# Fitting a nanobody to a glyoxalase-family protein

A surface that mixes greasy and polar side chains poses an awkward chemical problem: a binder must exclude water from the former without stranding the latter. The site studied here, on a glyoxalase/bleomycin resistance/extradiol dioxygenase family protein from *Chryseomicrobium*, is such a surface, formed largely by β-strands. All structures and binding outcomes below are computed, not measured.

Target: MISKLGEVMVYVRDQDEAIRFWRDDMEFVILQDYRDGEMRWVQIAPTADAETTVILHDRAFVEKNSPDINFGTPSLLFFTPDLDALYEKLQAKGVTLGEKVQMGESKFFNFADREDNYFAIMETE

Starting nanobody: EVQLVESGGGLVQAGESLRLSCAASGSIADFFSVGWYRQPPGKQREGVAAIMIGDRKLYAESVKGRFAISKANAKNTVYLQMNSLRPEDTAVYYCKVDWKPDTYWGQGTQVTVSS

The predicted pose of the binder on its target:
């Protein structure tokens, strides 16, 4: 019996820049910054008690050791209770943002990390 | 620079259908959102339908079940199928694409629905 989706892998070219983006711009927390030999495994989440976490993996290391896996950015959708406030905050930080979209009661926008990987944020209802 | 050209507008009677097309001059495979917007006479522009990253489709409540957004990447074209048209659907319809990091709008196509 599967109990939860635990971790989603995001393969990045520069883990330190990715940490700065997710921690400082997106205000995610760093749960672990773990090293095992040449491998560095960085676990992030929106909150410390989040059930699902994102793992920032070094793409070059993983590609060398497991060249056949899919390194593409997963299509992640995040949620926020206040999309307009978040948009203003991210805009002030210089995050790359698409325009806000409102379709009926649904509101969303897209954003990019520092490596041009794109994600979406939708307002919770 | 991406250019967007809408077509397929016109005058129709209530209950009829139209299909709008938005042809892009560049590849739309890498866009992170595409949408149709409309501006009714004397009103502000409003969202009609969008395709988000991951191909999730969103619709304004007033068009759910009647309109369908789609895209054909091989043709660099976004579509809006509009069924069961009503007089209140009368507007200039615009397509929009968000394409790293820029946003592009079409010039608009008029849709007029008479009763």
């Amino acid at each position: 019996m599967i109990s939860k989706l635990g971790e989603v892998m995001v393969y990045v070219r520069d883990q330190d820049e990715a940490i700065r983006f997710w921690r400082d711009d997106m205000e995610f927390v760093i749960l672990q910054d773990y090293r095992d030999g040449e491998m560095r495994w960085v676990q992030i989440a929106p909150t410390a008690d989040a059930e699902t976490t994102v793992i920032l993996h070094d793409r070059a290391f993983v590609e060398k050791n497991s060249p056949d896996i899919n390194f593409g950015t997963p299509s992640l959708l995040f949620f926020t209770p206040d999309l307009d406030a978040l948009y203003e905050k991210l805009q002030a930080k210089g995050v790359t943002l698409g325009e806000k979209v409102q379709m009926g009661e649904s509101k969303f926008f897209n954003f990019a990390d520092r490596e041009d990987n794109y994600f979406a944020i939708m307002e919770t209802e | 620079e991406v250019q967007l050209v809408e077509s397929g507008g016109g005058l129709v009677q209530a209950g009829e259908s139209l299909r709008l097309s938005c042809a892009a001059s560049g590849s739309i495979a890498d866009f992170f959102s595409v949408g149709w917007y409309r501006q009714p006479p004397g009103k502000q522009r409003e969202g009609v339908a969008a395709i988000m990253i991951g191909d999730r489709k969103l619709y304004a409540e007033s068009v759910k079940g009647r309109f369908a957004i789609s895209k054909a990447n091989a043709k660099n074209t976004v579509y809006l199928q509009m069924n069961s048209l009503r007089p209140e659907d009368t507007a200039v319809y615009y397509c929009k694409v968000d394409w790293k990091p820029d946003t592009y709008w079409g010039q608009g196509t008029q849709v007029t629905v008479s009763s």

Numbering is sequential along each chain and follows no antibody scheme. Each mutant is made from, and compared with, the best nanobody so far, called the working design. Residues belong to the nanobody unless assigned to the target.

## 1. I53M and T103Y

Following I53M and T103Y, the nanobody is predicted to bind about as strongly as before. In CDR2, Ile53 rests against target Tyr118, whereas Met53 meets target Ser75. In CDR3, Tyr103 touches target Glu99 just as threonine does, so the added ring finds no new partner. Neither mutation is kept.

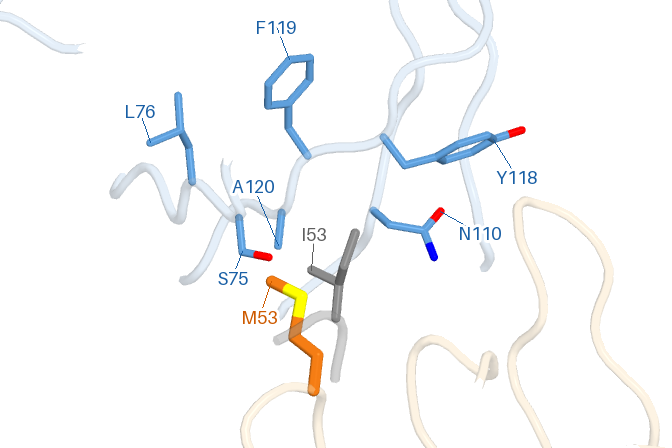
I53M near target Ser75 and Tyr118, with the old side chain gray, the new one orange and target residues blue. Throughout, dashed lines are the polar contacts of just the one model drawn; the text follows the consensus of the predictions, so the two can differ.

## 2. F32Y and S33R

The predicted effect of F32Y and S33R on affinity is detrimental. In the working design's CDR1, Phe32 contacts target Asn110 and Tyr118, while Ser33 touches target Phe108 and hydrogen-bonds to target Asn110. The mutant cannot be placed reliably, so its contacts offer no explanation, and it is discarded.

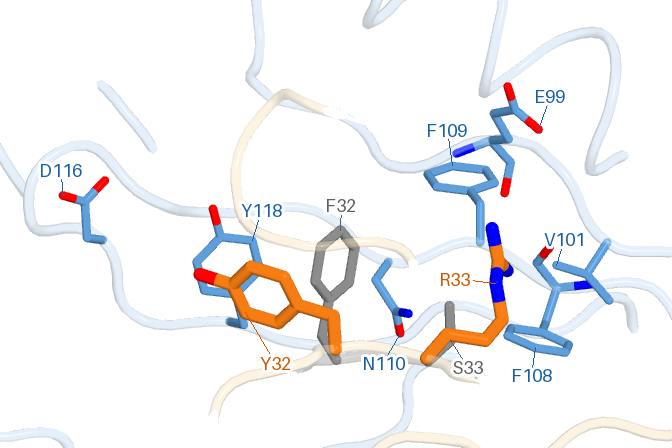
F32Y and S33R laid onto the earlier design's pose, near target Phe108, Asn110 and Tyr118.

## 3. S33L and L58F

The S33L, L58F mutant is predicted to associate far more readily than the working design. Leu33 gives up serine's hydrogen bond but spans target Val101 and Phe108. In CDR2, Phe58 keeps leucine's partners, target Met103, Ser106, Phe108 and Met122. Phe32 trades target Tyr118 for target Phe108, Phe109 and Ala120. Fuller coverage of this hydrophobic patch plausibly explains the gain, and both mutations are carried forward.

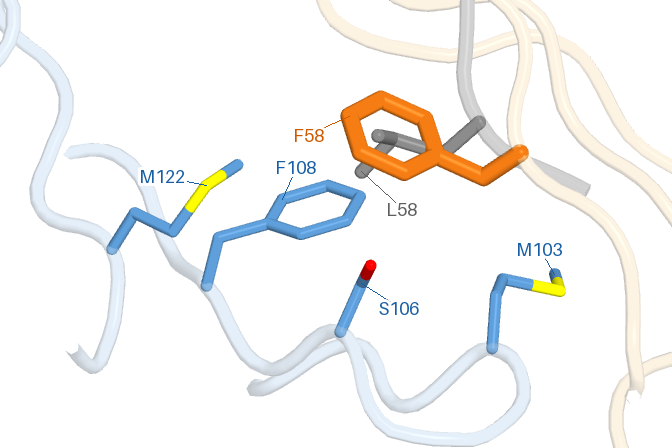
L58F among target Met103, Ser106, Phe108 and Met122.

## 4. L33Y and K96Y

In the computational screen, L33Y with K96Y is predicted to weaken binding greatly. The mutations replace the leucine covering target Val101 and Phe108 and the CDR3 lysine that forms a salt bridge with target Glu99. Either loss could matter, but the mutant's placement is too uncertain to tell. It is set aside.

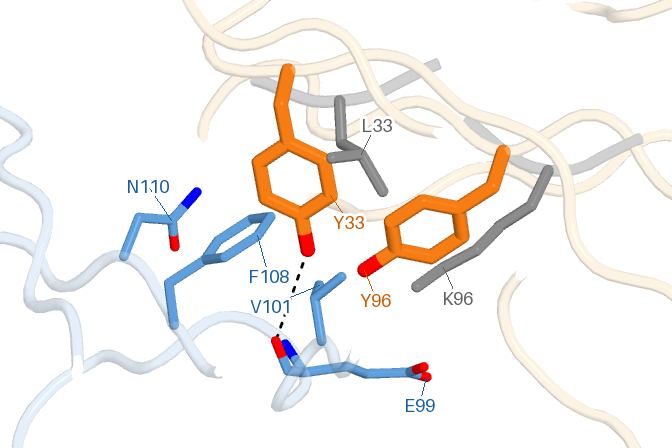
L33Y and K96Y near target Glu99, Val101 and Phe108.

## 5. L33E and F58L

For L33E with F58L, the model expects binding to fall steeply. Glu33 loses target Val101 and brings a carboxylate against target Phe108, probably at a cost in hydration. Leu58 reaches the same partners as phenylalanine, but Phe32 slips from target Phe108, Phe109 and Ala120 back to target Tyr118. The working design stands.

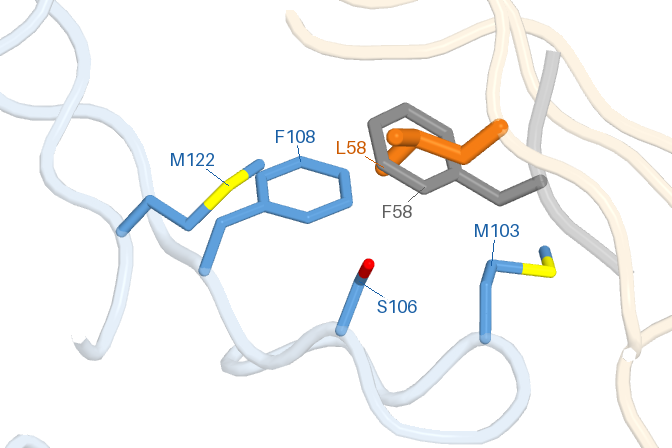
F58L beside target Met103, Ser106, Phe108 and Met122.

## 6. K100R and P101F

Following K100R and P101F in CDR3, predicted binding is weaker. Arg100 hydrogen-bonds to target Tyr118 but loses the backbone hydrogen bond that Lys100 makes with target Asn110. Phe101 extends proline's contacts with target Thr96 and Tyr118 to neighbors including target Leu97 and Phe111, while Phe32 leaves target Ala120. The broader contact apparently fails to repay these losses, and neither mutation is retained.

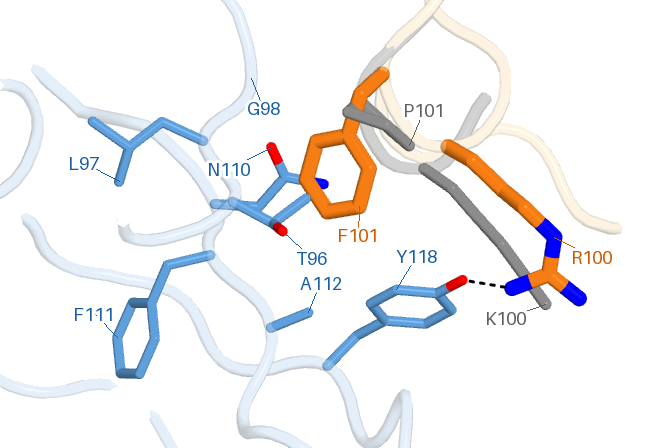
P101F and K100R near target Thr96, Leu97, Asn110 and Tyr118.

## 7. F32L and D98E

Little effect on affinity is expected from F32L with D98E. Leu32 keeps target Asn110 and gains target Tyr118, but loses target Phe108, Phe109 and Ala120. In CDR3, Asp98 sits near the like charge of target Glu99, whereas the longer Glu98 hydrogen-bonds to target Asn110, and Lys100 loses its backbone bond there. Gains and losses may cancel; the working design is unchanged.

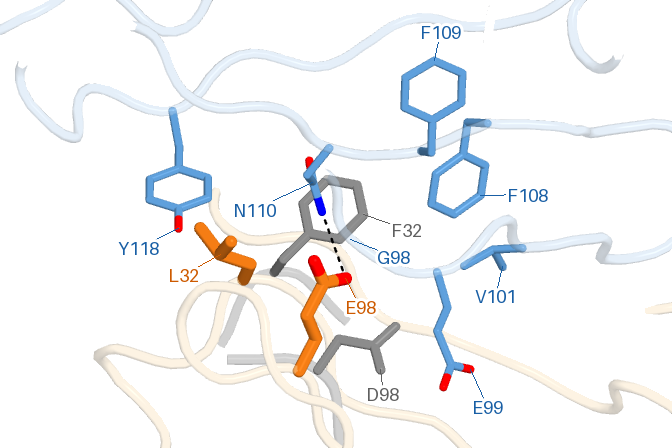
F32L and D98E near target Glu99, Phe108, Asn110 and Tyr118.

## 8. P101A and T103S

The P101A, T103S mutant is predicted to associate more readily than the working design. Ala101 loses proline's contact with target Thr96 but makes a backbone hydrogen bond to target Tyr118. Ser103 stays against target Glu99, and Lys100 gains a salt bridge with target Asp116. Smaller residues may let CDR3 settle more favorably, and both are adopted.

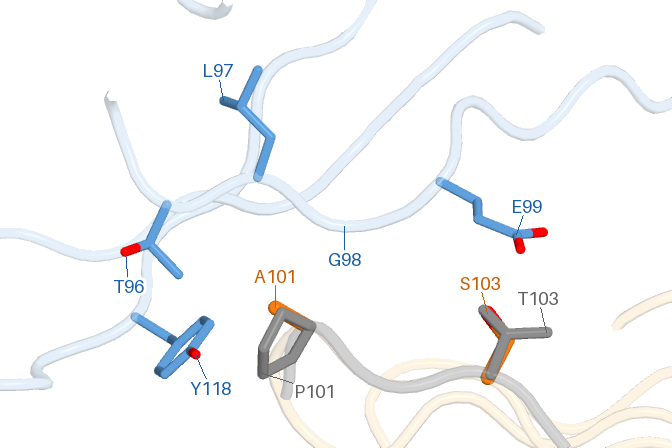
P101A and T103S near target Thr96, Glu99 and Tyr118.

## 9. L33E and F58M

The screen predicts that L33E with F58M weakens binding sharply. Glu33 hydrogen-bonds to target Asn110 but again loses target Val101. Met58 touches only the target's Met103 and Met122, and Phe32 also withdraws from target Phe108. The new polar bond seems a poor exchange for hydrophobic coverage, and the mutant is dropped.

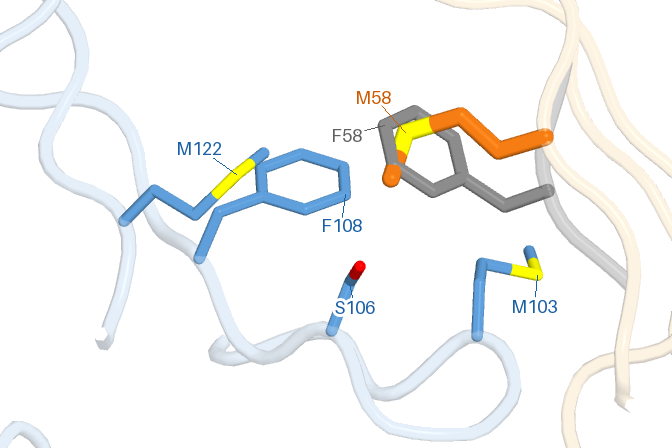
F58M beside target Met103, Ser106, Phe108 and Met122.

## 10. D30G and D98Q

For D30G with D98Q, the model expects binding to rise. Neither residue at CDR1 position 30 makes lasting contact with the target. Asp98 only grazes target Val101, whereas Gln98 hydrogen-bonds to target Asn110. That bond, or removing negative charge near target Glu99, may outweigh losses that include Ala101's backbone bond. Both mutations enter the working design, their contributions unresolved.

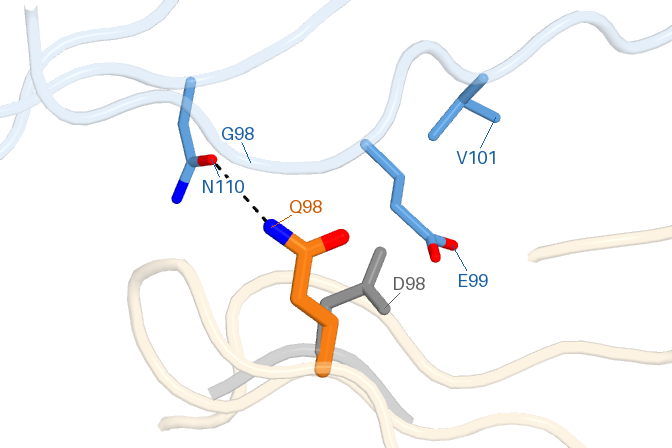
D98Q near target Glu99, Val101 and Asn110.

## 11. K57I and Q98N

Following K57I and Q98N, the nanobody is predicted to bind more weakly. CDR2 position 57 has no persistent target contact before or after. Asn98, a methylene shorter than glutamine, loses the bond to target Asn110 and merely brushes target Glu99 and Val101. Reach may therefore matter, although an indirect effect of Ile57 remains possible. Neither is kept.

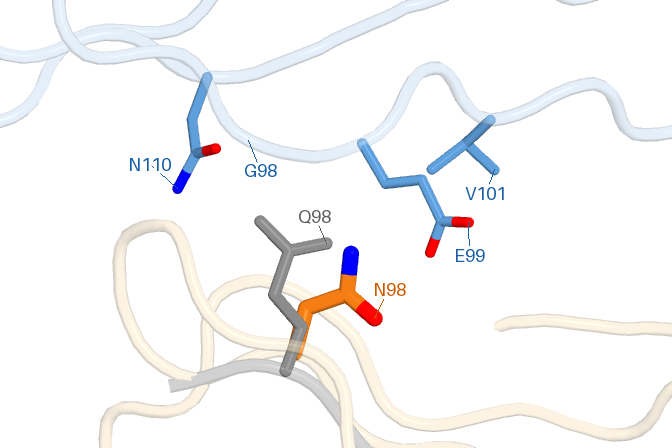
Q98N near target Glu99, Val101 and Asn110.

## 12. F58L and Q98D

The predicted effect of F58L with Q98D is strongly detrimental. Leu58 no longer reaches target Met122, Asp98 forfeits the hydrogen bond to target Asn110, and Ala101 parts from target Tyr118. These reversions appear to loosen both the hydrophobic and polar regions of the interface, and both are discarded.

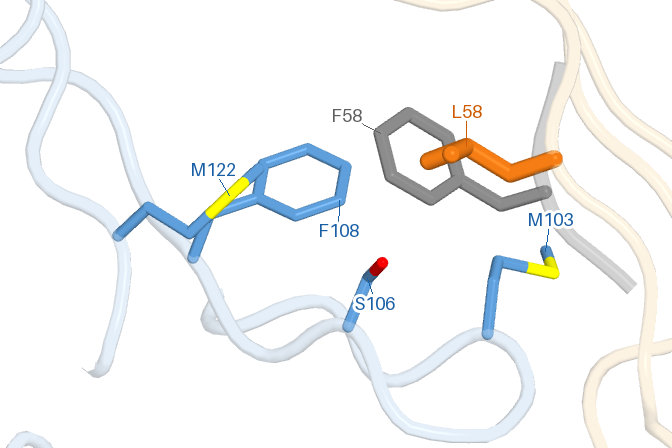
F58L against target Met103, Ser106, Phe108 and Met122.

## 13. F32N and K100F

The F32N, K100F mutant is predicted to associate far less readily than the working design. Asn32 hydrogen-bonds to target Asn110 but abandons target Phe108 and Ala120, while Gln98 switches from target Asn110 to the backbone of target Glu99. Phe100 moves its backbone bond to target Tyr118 and cannot form a salt bridge with target Asp116. Lost packing and charge pairing could both contribute; the mutant is set aside.

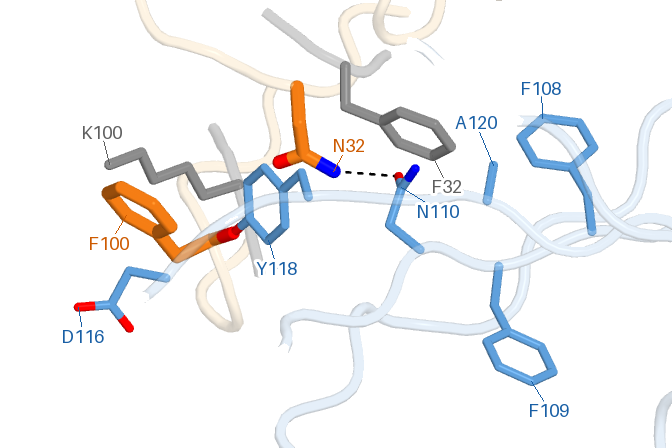
K100F and F32N near target Phe108, Asn110, Asp116 and Tyr118.

## 14. Q98M and W99D

In the screen, Q98M with W99D is predicted to leave binding essentially unchanged. Met98 exchanges the hydrogen bond to target Asn110 for contact with target Gly98 and Glu99, suggesting that this bond is replaceable. Neither tryptophan nor aspartate at CDR3 position 99 engages the target consistently. The working design stands.

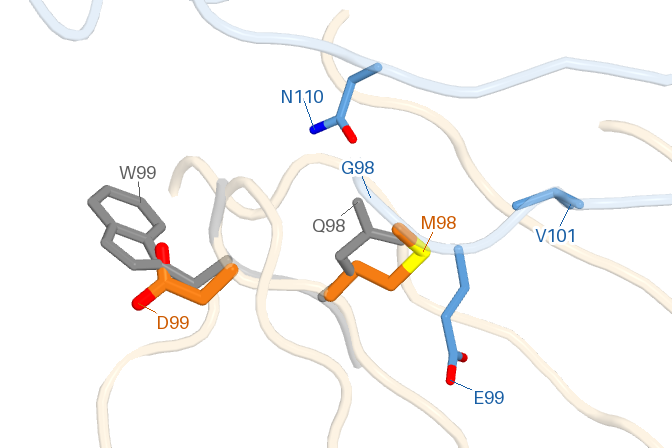
Q98M and W99D near target Gly98, Glu99 and Asn110.

## 15. L33Y and K100L

For L33Y with K100L, the model expects binding to fall markedly. Tyr33 keeps target Val101 but shifts from target Phe108 to target Met103, perhaps being too bulky for leucine's place. Leu100 preserves the backbone bond to target Asn110 and contact with target Tyr118, but not the salt bridge to target Asp116. Neither mutation is carried forward.

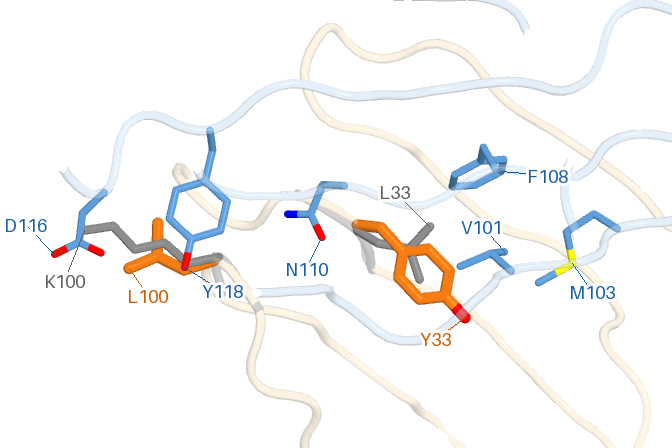
K100L and L33Y near target Val101, Met103, Phe108 and Asp116.

## 16. F32Y and A101S

Following F32Y and A101S, predicted binding is weaker. Tyr32 retains target Asn110 but loses target Phe108 and Ala120, possibly because its hydroxyl suits that nonpolar surface poorly. Ser101 adds a hydrogen bond to alanine's contact with target Tyr118, while Arg56 leaves target Met122. The mutant is not retained.

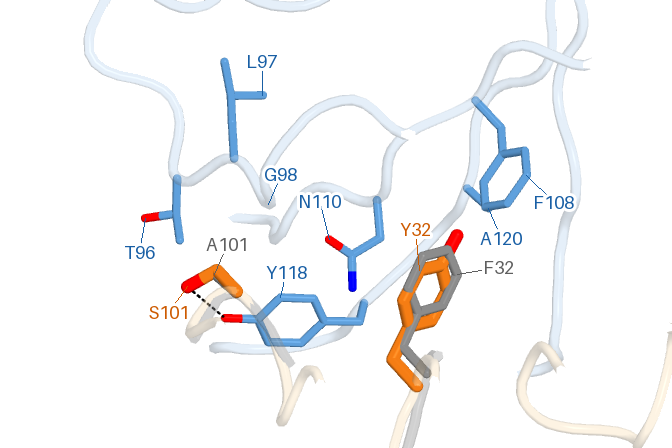
A101S and F32Y near target Phe108, Asn110, Tyr118 and Ala120.

## 17. F32L and K100H

The expected effect of F32L with K100H on affinity is strongly detrimental. Leu32 loses target Phe108 and Ala120, and Ala101 loses target Tyr118. His100, shorter than lysine and mostly uncharged, keeps the backbone bond but not the salt bridge to target Asp116. Since F32L is tolerated alongside D98E, suspicion falls on His100, though the backgrounds differ. Both mutations are discarded.

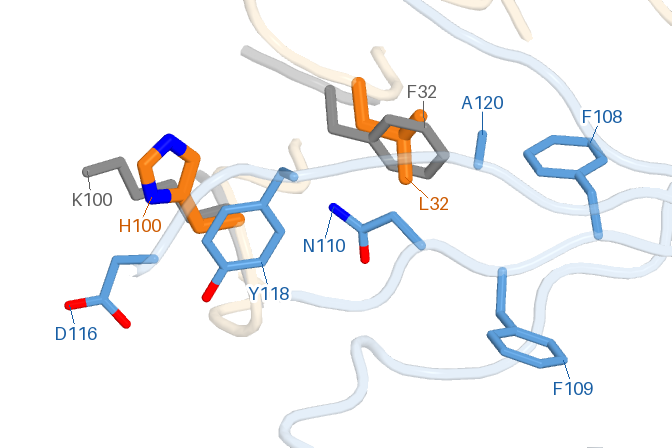
K100H and F32L near target Phe108, Asn110, Asp116 and Ala120.

## The resulting design and what the target favors

The best design overall is mutant 10, carrying D30G, S33L, L58F, D98Q, P101A and T103S. It is predicted to bind far more strongly than the starting nanobody, with a confidently modelled interface.

Final nanobody: EVQLVESGGGLVQAGESLRLSCAASGSIAGFFLVGWYRQPPGKQREGVAAIMIGDRKFYAESVKGRFAISKANAKNTVYLQMNSLRPEDTAVYYCKVQWKADSYWGQGTQVTVSS

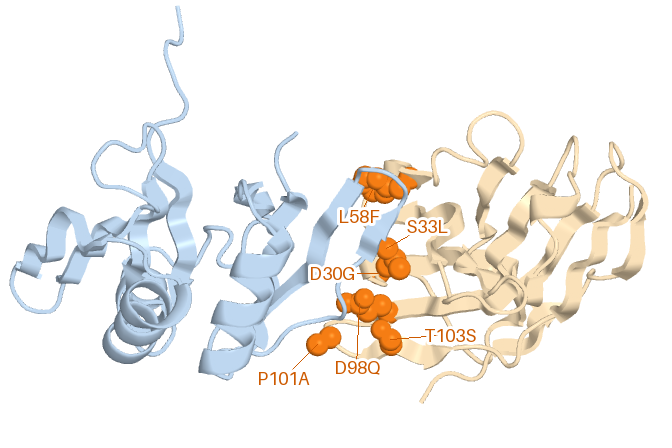
The final complex, with the target pale blue, the nanobody pale orange and side chains that differ from the start shown as orange spheres.

The predictions favor hydrophobic coverage centered on target Phe108. Leu33 links it to target Val101, Phe58 to target Met103 and Met122, and Phe32 to target Ala120. Tyr37, Ala50, Met52 and Arg56 complete this coverage.

At the polar margin, they favor lysines at positions 96 and 100, paired with target Glu99 and Asp116. Position 98 appears to suit a long, uncharged side chain, such as glutamine reaching target Asn110. Small residues suit positions 101 and 103, with Ala101 against target Tyr118 and Ser103 hydrogen-bonded to target Glu99 in the final model.

The predictions disfavor charged residues or tyrosine at position 33, polar residues at 32, leucine or methionine in place of Phe58, and every replacement tried for Lys100. Because all mutations come in pairs, these preferences remain inferences. Together they suggest that extra hydrogen bonds or bulk are not worth uncovering the hydrophobic patch or giving up a salt bridge.